A nanobody against an ArsR family transcriptional regulator

The surface covered by this nanobody is a set of helices and adjoining loops on an ArsR family transcriptional regulator from an unclassified Halogeometricum. It brings together a helix rich in charged residues near the amino terminus, a proline-containing loop, and a later stretch of mixed nonpolar and polar side chains.

Target sequence: MSMATDIAIATDKDHADILADVVGHPAGAPTVEELDYMCPNFDAEEIRRHLSTLQRAGIVQISELESVSSPSGSPTQFVKLTNDARERLNAEGLFPQEAWQRQYTAVEKPPRIKELEALPRPQS

Starting nanobody: QVQLVESGGGLVQPRGSLRLSCAASGFTFSDYRMSWYRQAPGKEREMVSTIFPKRGGTNYSDSVKGRFTISRDNAKNTVYLHMNSLKPEDTAVYYCNALGLYPEPWGQGTQVTVSS

A model of the two together, with the target as the first chain:
Amino acid sequence: MSMATDIAIATDKDHADILADVVGHPAGAPTVEELDYMCPNFDAEEIRRHLSTLQRAGIVQISELESVSSPSGSPTQFVKLTNDARERLNAEGLFPQEAWQRQYTAVEKPPRIKELEALPRPQS
Amino acid sequence: QVQLVESGGGLVQPRGSLRLSCAASGFTFSDYRMSWYRQAPGKEREMVSTIFPKRGGTNYSDSVKGRFTISRDNAKNTVYLHMNSLKPEDTAVYYCNALGLYPEPWGQGTQVTVSS
């Protein structure tokens, strides 16, 4: 995928909203539930559709852990940038991690979201 | 051509109030999340507040929670920052931005100065 195409996909308004929170997450690997809270303009189905597009484009990877944080028994999905995407975005000065981490950290969070921040995260 | 033009800054006394405006053009304003940022001399630009499109709501940095309110008027393609209980540490150039446009459409900003 060309750099211009990667930039267009990453800077699409809906994708950019999600990527900002992926980059801003303290562990760099939010759950889908954390993204749903942080992106209140989307419901969970919209988030999953956008994640599918970003995954097919090689921008994010989605991993699952059989974490005990999901009492329904469903696997917890974790989202992170691929190494290739991080490198390409850095080259363009897009989604700088420190700035987005400050923004993410500043958002007030309910106890459930704070509990999710404590989960173990998949290794890259 | 995408443009963002900030206005409404000025000199104000502590505990005073100001309303900043950001006039947008060249894109479908109502589809984009809009953020206010500020930058004091010698410091990194920092997020102040964000307003999401549709019914997505708002968020605020810890430093401004309870004092600042972000709002938007989609008919006027304008985002606002209502600033109350201003403190000297709020002194900065304030910028708006729209996430999801490339290159990022930073404007010239508007200076807010809070003096004692």
């Amino acid at each position: 995928m060309s750099m211009a195409t990667d930039i267009a996909i990453a800077t699409d308004k809906d994708h950019a909203d999600i990527l900002a929170d992926v980059v801003g997450h303290p562990a760099g690997a939010p759950t889908v539930e954390e993204l749903d809270y942080m992106c209140p303009n989307f419901d969970a189905e919209e988030i999953r559709r956008h994640l599918s597009t970003l995954q097919r484009a090689g921008i994010v990877q989605i991993s699952e852990l059989e974490s005990v944080s999901s009492p329904s028994g469903s696997p917890t999905q974790f989202v992170k940038l691929t190494n290739d995407a991080r490198e390409r975005l850095n080259a363009e000065g897009l989604f700088p991690q420190e700035a987005w981490q400050r923004q993410y950290t500043a958002v007030e969070k309910p106890p459930r979201i704070k509990e999710l921040e404590a989960l173990p995260r998949p290794q890259s | 051509q995408v443009q963002l033009v900030e206005s409404g800054g000025g000199l104000v006394q502590p505990r005073g109030s100001l309303r900043l405006s950001c006039a947008a053009s060249g894109f479908t304003f109502s589809d984009y999340r809009m953020s206010w940022y500020r930058q004091a001399p010698g410091k990194e630009r920092e997020m102040v507040s964000t307003i999401f499109p549709k019914r997505g709501g708002t968020n605020y940095s810890d430093s401004v929670k309870g004092r600042f309110t972000i709002s938007r008027d989609n008919a006027k393609n304008t985002v606002y920052l209502h600033m109350n209980s201003l403190k000297p540490e709020d002194t900065a150039v304030y910028y708006c931005n729209a996430l999801g446009l490339y290159p990022e459409p930073w404007g010239q900003g508007t200076q807010v100065t809070v003096s004692s």

Residues are numbered sequentially along each chain, without an antibody numbering scheme. All structures and outcomes here are computed: a prediction, not an assay, decides how each variant fares. Each variant is made from and compared with the baseline, the best design so far.

Pro53Leu replaces a CDR2 proline that rests against the target's Asn41. In silico, affinity falls far below the baseline. No reliable bound arrangement emerges, so contacts offer no explanation, although the rigid proline may help shape the loop.

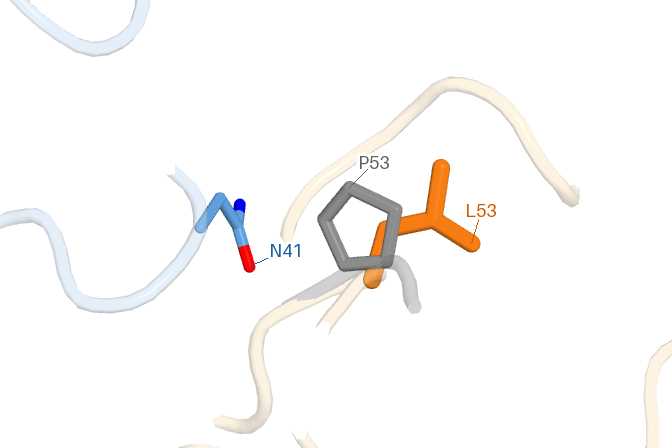
Pro53Leu beside target Asn41, with the old side chain in gray, the new one in orange and the target's residues in blue. Dashes in these pictures mark polar contacts in a single prediction; the description keeps to bonds found in a majority of the models.

Arg33Tyr changes a CDR1 arginine that lies against the target's Asp17 and forms a salt bridge with it. The prediction is for greatly weakened binding. The variant cannot be placed with confidence; a bulky, neutral ring is plausibly a poor partner for the aspartate.

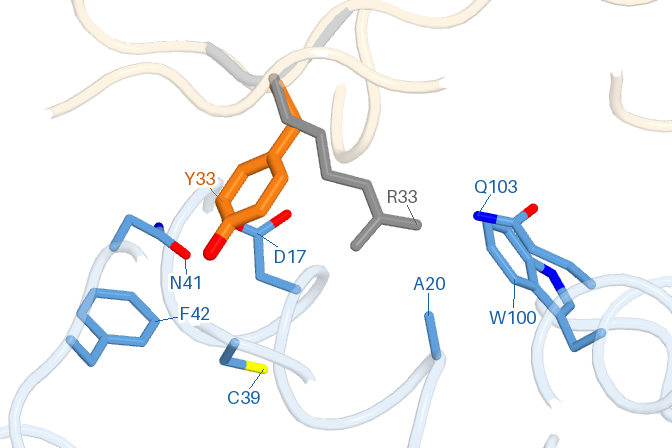
Arg33Tyr overlaid on the baseline pose, near target Asp17, Ala20, Asn41 and Trp100.

Gly56Ile adds a branched side chain at a CDR2 position with no steady target contact. Relative to the baseline, it makes a much poorer predicted binder. The isoleucine finds no lasting partner either. Salt bridges appear elsewhere, while CDR3 loses contacts with target Ile7, Ala16 and Glu92. The cause is unclear, but the loop may need a backbone conformation that favors glycine.

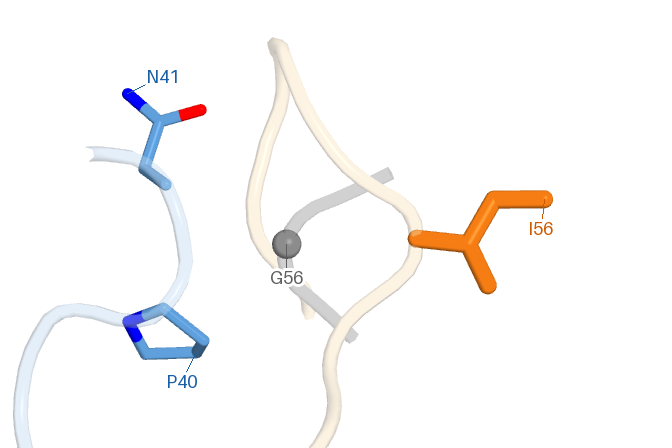
Gly56Ile with target Pro40 and Asn41.

Tyr32Met removes a CDR1 ring that leans on the target's Lys13. The substitution appears inconsequential for modelled binding. Methionine makes no steady contact and the binder's Tyr102 loses several, but its Met47 and Phe52 gain packing, which may compensate.

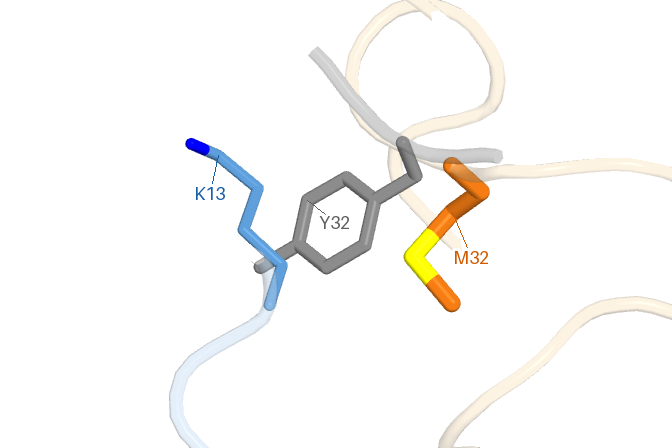
Tyr32Met with target Lys13.

Leu101Gly removes a CDR3 side chain that only grazes the target's Thr11. Computed affinity is on par with the baseline. The glycine forms a main-chain hydrogen bond with the backbone of target Phe95, and the leucine seems dispensable.

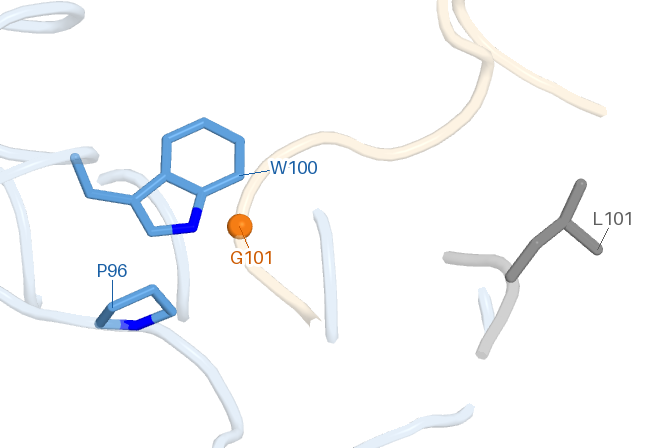
Leu101Gly with target Pro96 and Trp100.

Gly100Asp places a charge where CDR3 brushes the target's Thr11, Asp12, Lys13 and Ala16. Binding is predicted to be essentially unchanged. The nanobody shifts, and the aspartate meets target Ala20 and Trp100, with a backbone hydrogen bond to Gln103, but lies near the like charge of Asp21. The binder's Arg33 trades target Asp17 for Asp21. Gains and losses probably cancel.

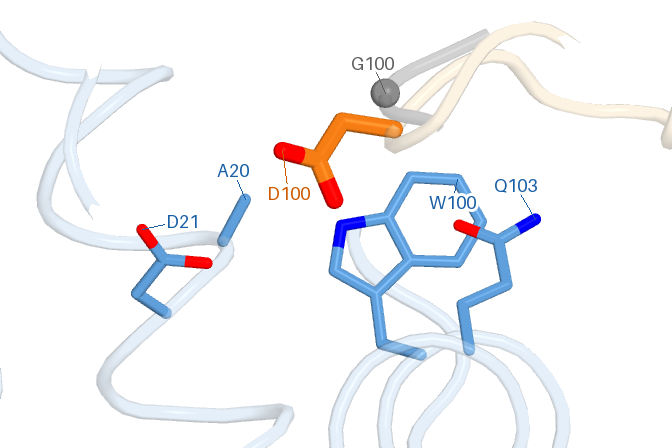
Gly100Asp with target Ala20, Asp21, Trp100 and Gln103.

Phe52Met replaces the CDR2 ring that sits against the target's Pro40 and Asn41. Compared with the baseline, still the starting design, the variant is expected to bind far more poorly. It has no dependable pose, and a flexible chain may be unable to stand in for the flat ring.

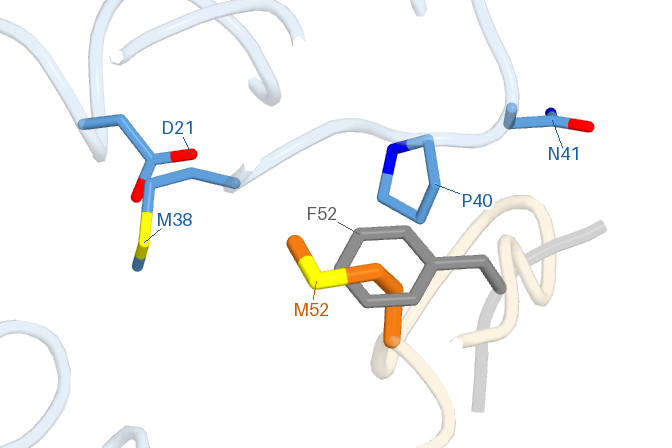
Phe52Met with target Asp21, Met38, Pro40 and Asn41.

Asn59Leu exchanges a polar CDR2 side chain touching the target's Val107 for a nonpolar one of similar size. The substitution appears beneficial to predicted binding, and this variant becomes the baseline. Leucine keeps that contact and also reaches target Tyr37 and Met38, while the binder's Phe52 extends to target Cys39. The binder's Tyr102 loses its contacts with target Ile7 and Glu92. The largely nonpolar patch probably suits leucine because burying it, unlike burying an amide, sacrifices no side-chain hydrogen bonds to water.

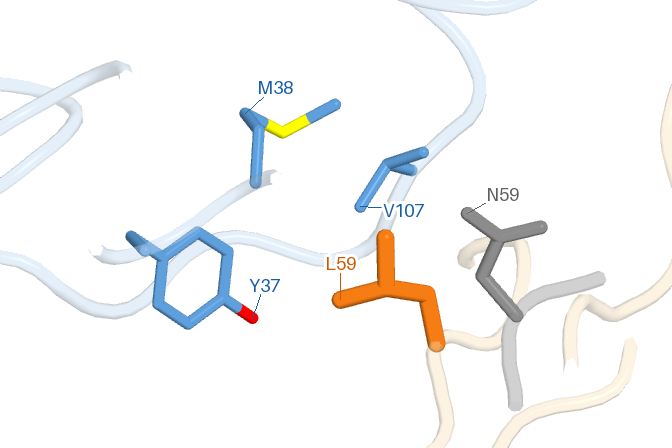
Asn59Leu with target Tyr37, Met38 and Val107.

Phe52Leu, made with Leu59 in place, alters the ring that now covers the target's Cys39, Pro40 and Asn41. In silico, affinity declines sharply. Leucine touches the same residues, but the binder's Leu59 loses target Tyr37, and the binder's own Tyr37 loses target Gln103. New polar contacts from the binder's Arg33 evidently do not make up the difference. Reaching the same neighbors seems not to guarantee the same fit.

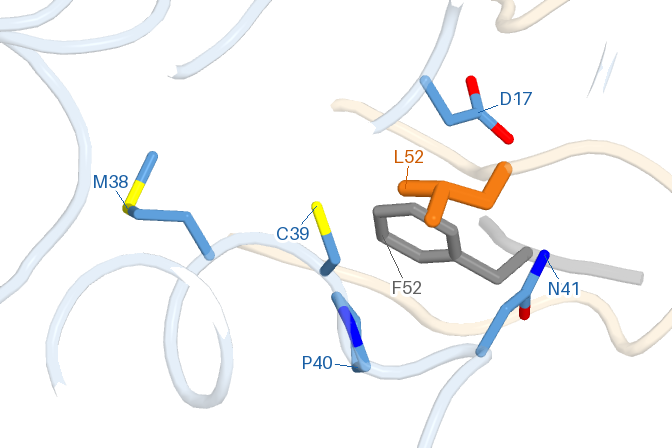
Phe52Leu with target Met38, Cys39, Pro40 and Asn41.

Phe52Met returns on the Leu59 baseline, replacing the same ring on the same target loop. The prediction is for weaker binding. Methionine retains target Pro40 and Asn41 but misses Cys39, again suggesting that the aromatic face fits this loop better.

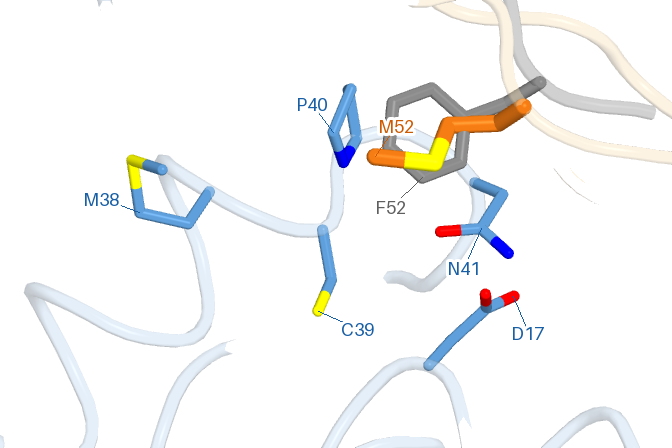
Phe52Met in the Leu59 background, with target Cys39, Pro40 and Asn41.

Asp31Glu lengthens an acidic CDR1 residue in contact with the target's Lys13. Relative to the baseline, it gives an equivalent predicted binder. Glutamate keeps both the charge and the contact, so exact length seems to matter little.

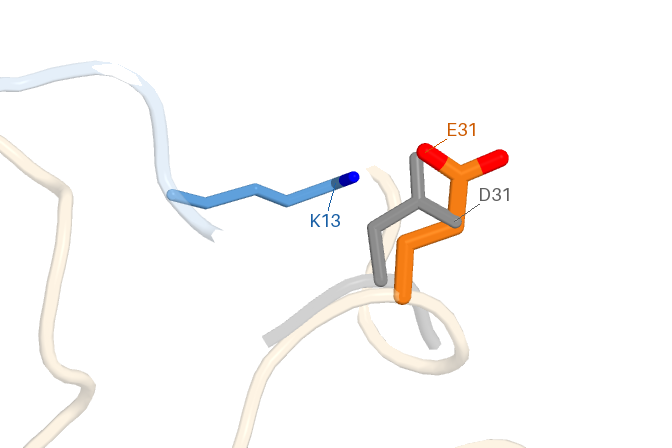
Asp31Glu with target Lys13.

Gly57Glu adds a side chain where CDR2 only just reaches the target's Pro40. It appears to have little effect on computed binding. Glutamate settles against that proline, while a salt bridge between the binder's Arg55 and target Glu46 is lost, perhaps an even trade.

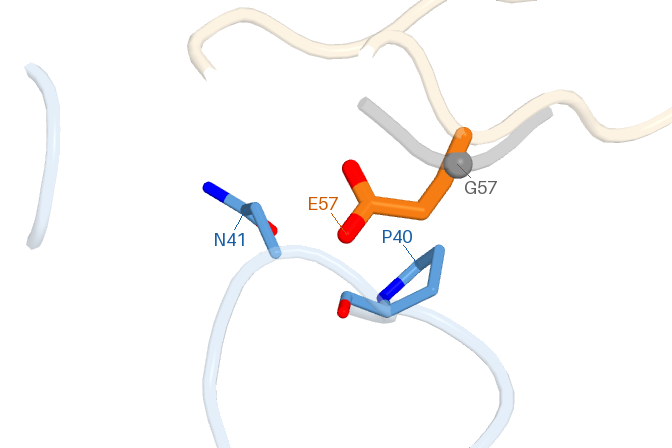
Gly57Glu with target Pro40 and Asn41.

Tyr102Ile replaces a CDR3 ring resting on the target's Leu94. Modelled affinity stays level with the baseline. Isoleucine contacts target Thr11 as well as Leu94, suggesting that a nonpolar side chain suffices and the hydroxyl is not needed.

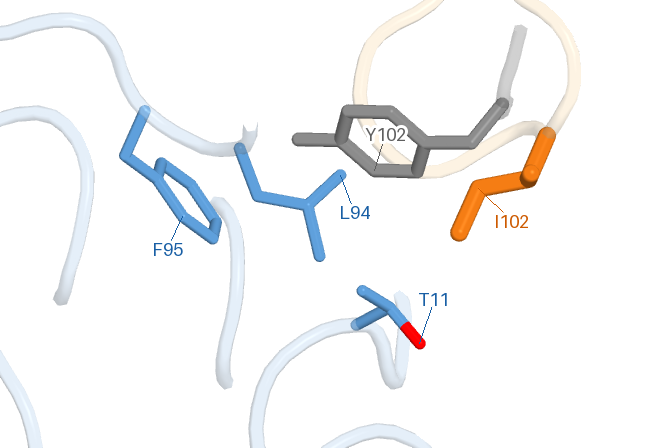
Tyr102Ile with target Thr11, Leu94 and Phe95.

Phe52Ile puts a beta-branched residue in place of the ring on the target's Cys39, Pro40 and Asn41. Binding is predicted to weaken greatly. No trustworthy pose is available to inspect, but isoleucine, like leucine and methionine, lacks the broad flat face that this loop seems to prefer.

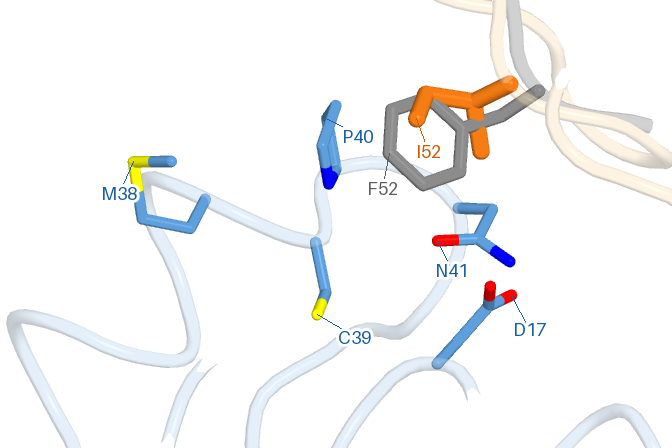
Phe52Ile with target Cys39, Pro40 and Asn41.

Arg33Asn shortens and neutralizes the residue that forms a salt bridge with the target's Asp17. Against the baseline, the variant is expected to bind about equally well. Asparagine hydrogen-bonds to the same aspartate, and the binder's Lys54 and Arg55 gain salt bridges with target Glu46 and Asp43, respectively. A hydrogen-bond donor may therefore be enough at this position, though the new ion pairs could be compensating.

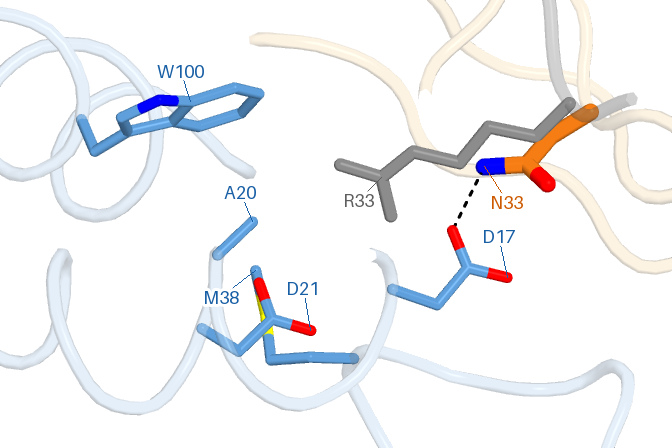
Arg33Asn with target Asp17, Ala20 and Asp21.

Arg33Pro replaces that same partner of target Asp17 with a cyclic residue. It appears highly detrimental to predicted binding. The nanobody adopts a different pose, with the proline against target Pro96. Proline cannot donate a hydrogen bond and it restricts the backbone, and either property could account for the loss.

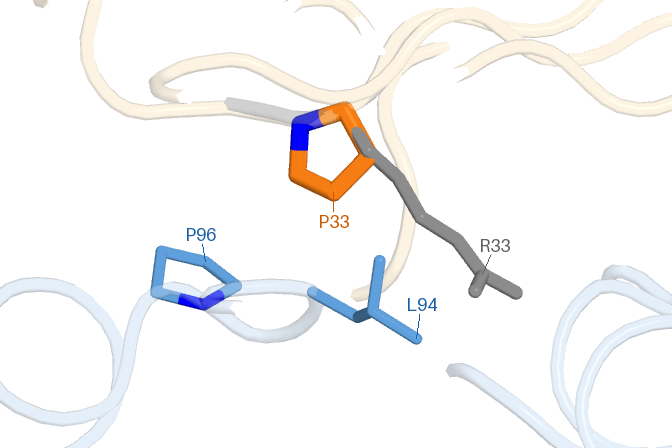
Arg33Pro with target Leu94 and Pro96.

Tyr102Phe removes the hydroxyl from the CDR3 ring that touches the target's Leu94. In silico, affinity improves, and Phe102 joins Leu59 in the baseline. The ring now lies among target Thr11, Ala16, Leu94 and Phe95. Since isoleucine only matches tyrosine, the likely advantage is a full aromatic surface with no polar tip to bury.

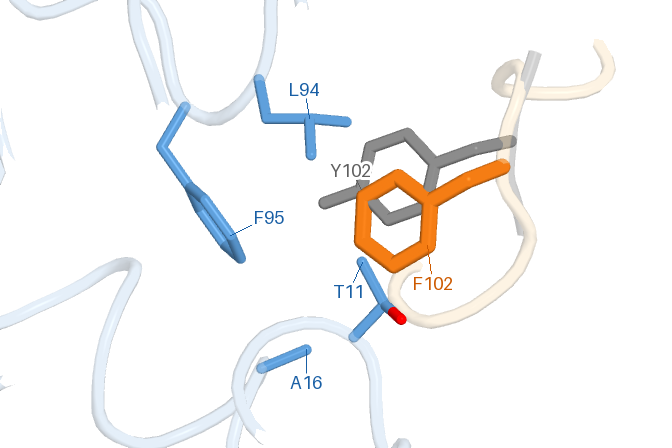
Tyr102Phe with target Thr11, Ala16, Leu94 and Phe95.

Arg33Pro is then made on this baseline, where the arginine still pairs with the target's Asp17. The prediction is for much weaker binding. The pose again changes and the proline meets target Pro96, so the added CDR3 packing apparently cannot offset the disruption in CDR1.

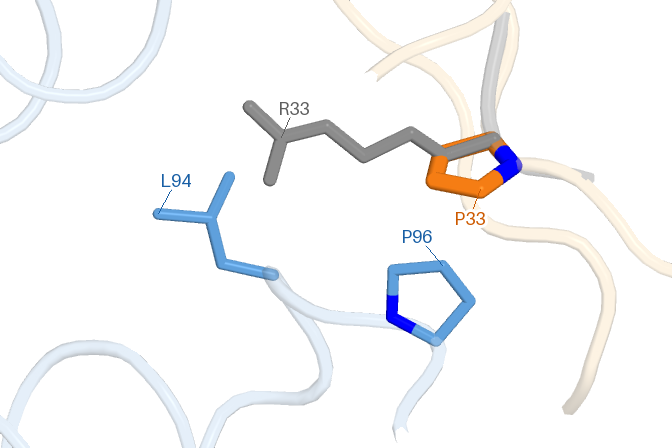
Arg33Pro in the Leu59 and Phe102 background, with target Leu94 and Pro96.

The best design overall carries Asn59Leu and Tyr102Phe. It is predicted to bind far better than the starting nanobody, and its interface is modelled with confidence.

Final nanobody: QVQLVESGGGLVQPRGSLRLSCAASGFTFSDYRMSWYRQAPGKEREMVSTIFPKRGGTLYSDSVKGRFTISRDNAKNTVYLHMNSLKPEDTAVYYCNALGLFPEPWGQGTQVTVSS

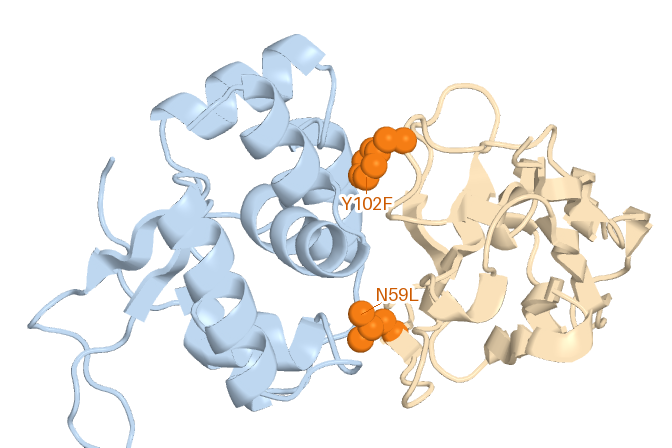
The whole final complex, with the target in pale blue, the binder in pale orange, and binder Leu59 and Phe102 as orange spheres.

Against this target, the predictions favor well-fitted nonpolar side chains at three binder positions: phenylalanine at 52 on the target's Cys39 to Asn41 loop, leucine at 59 against target Tyr37, Met38 and Val107, and phenylalanine at 102 among target Thr11, Ala16, Leu94 and Phe95. At binder position 33 they favor a polar partner for target Asp17, either arginine or asparagine. The binder's Leu99 covers target Ala16 and Trp100, and its framework residues Tyr37, Glu44, Met47, Tyr60 to Asp62 and Lys65 meet the target between Arg102 and Glu108, although no variant tests these positions.

Binder positions 31, 32, 57, 100 and 101 accept the substitutions tried, without predicted gain. The changes to avoid, by the same predictions, are an aliphatic residue at 52, tyrosine or proline at 33, and bulky replacements for Pro53 or Gly56, which probably help give CDR2 its shape.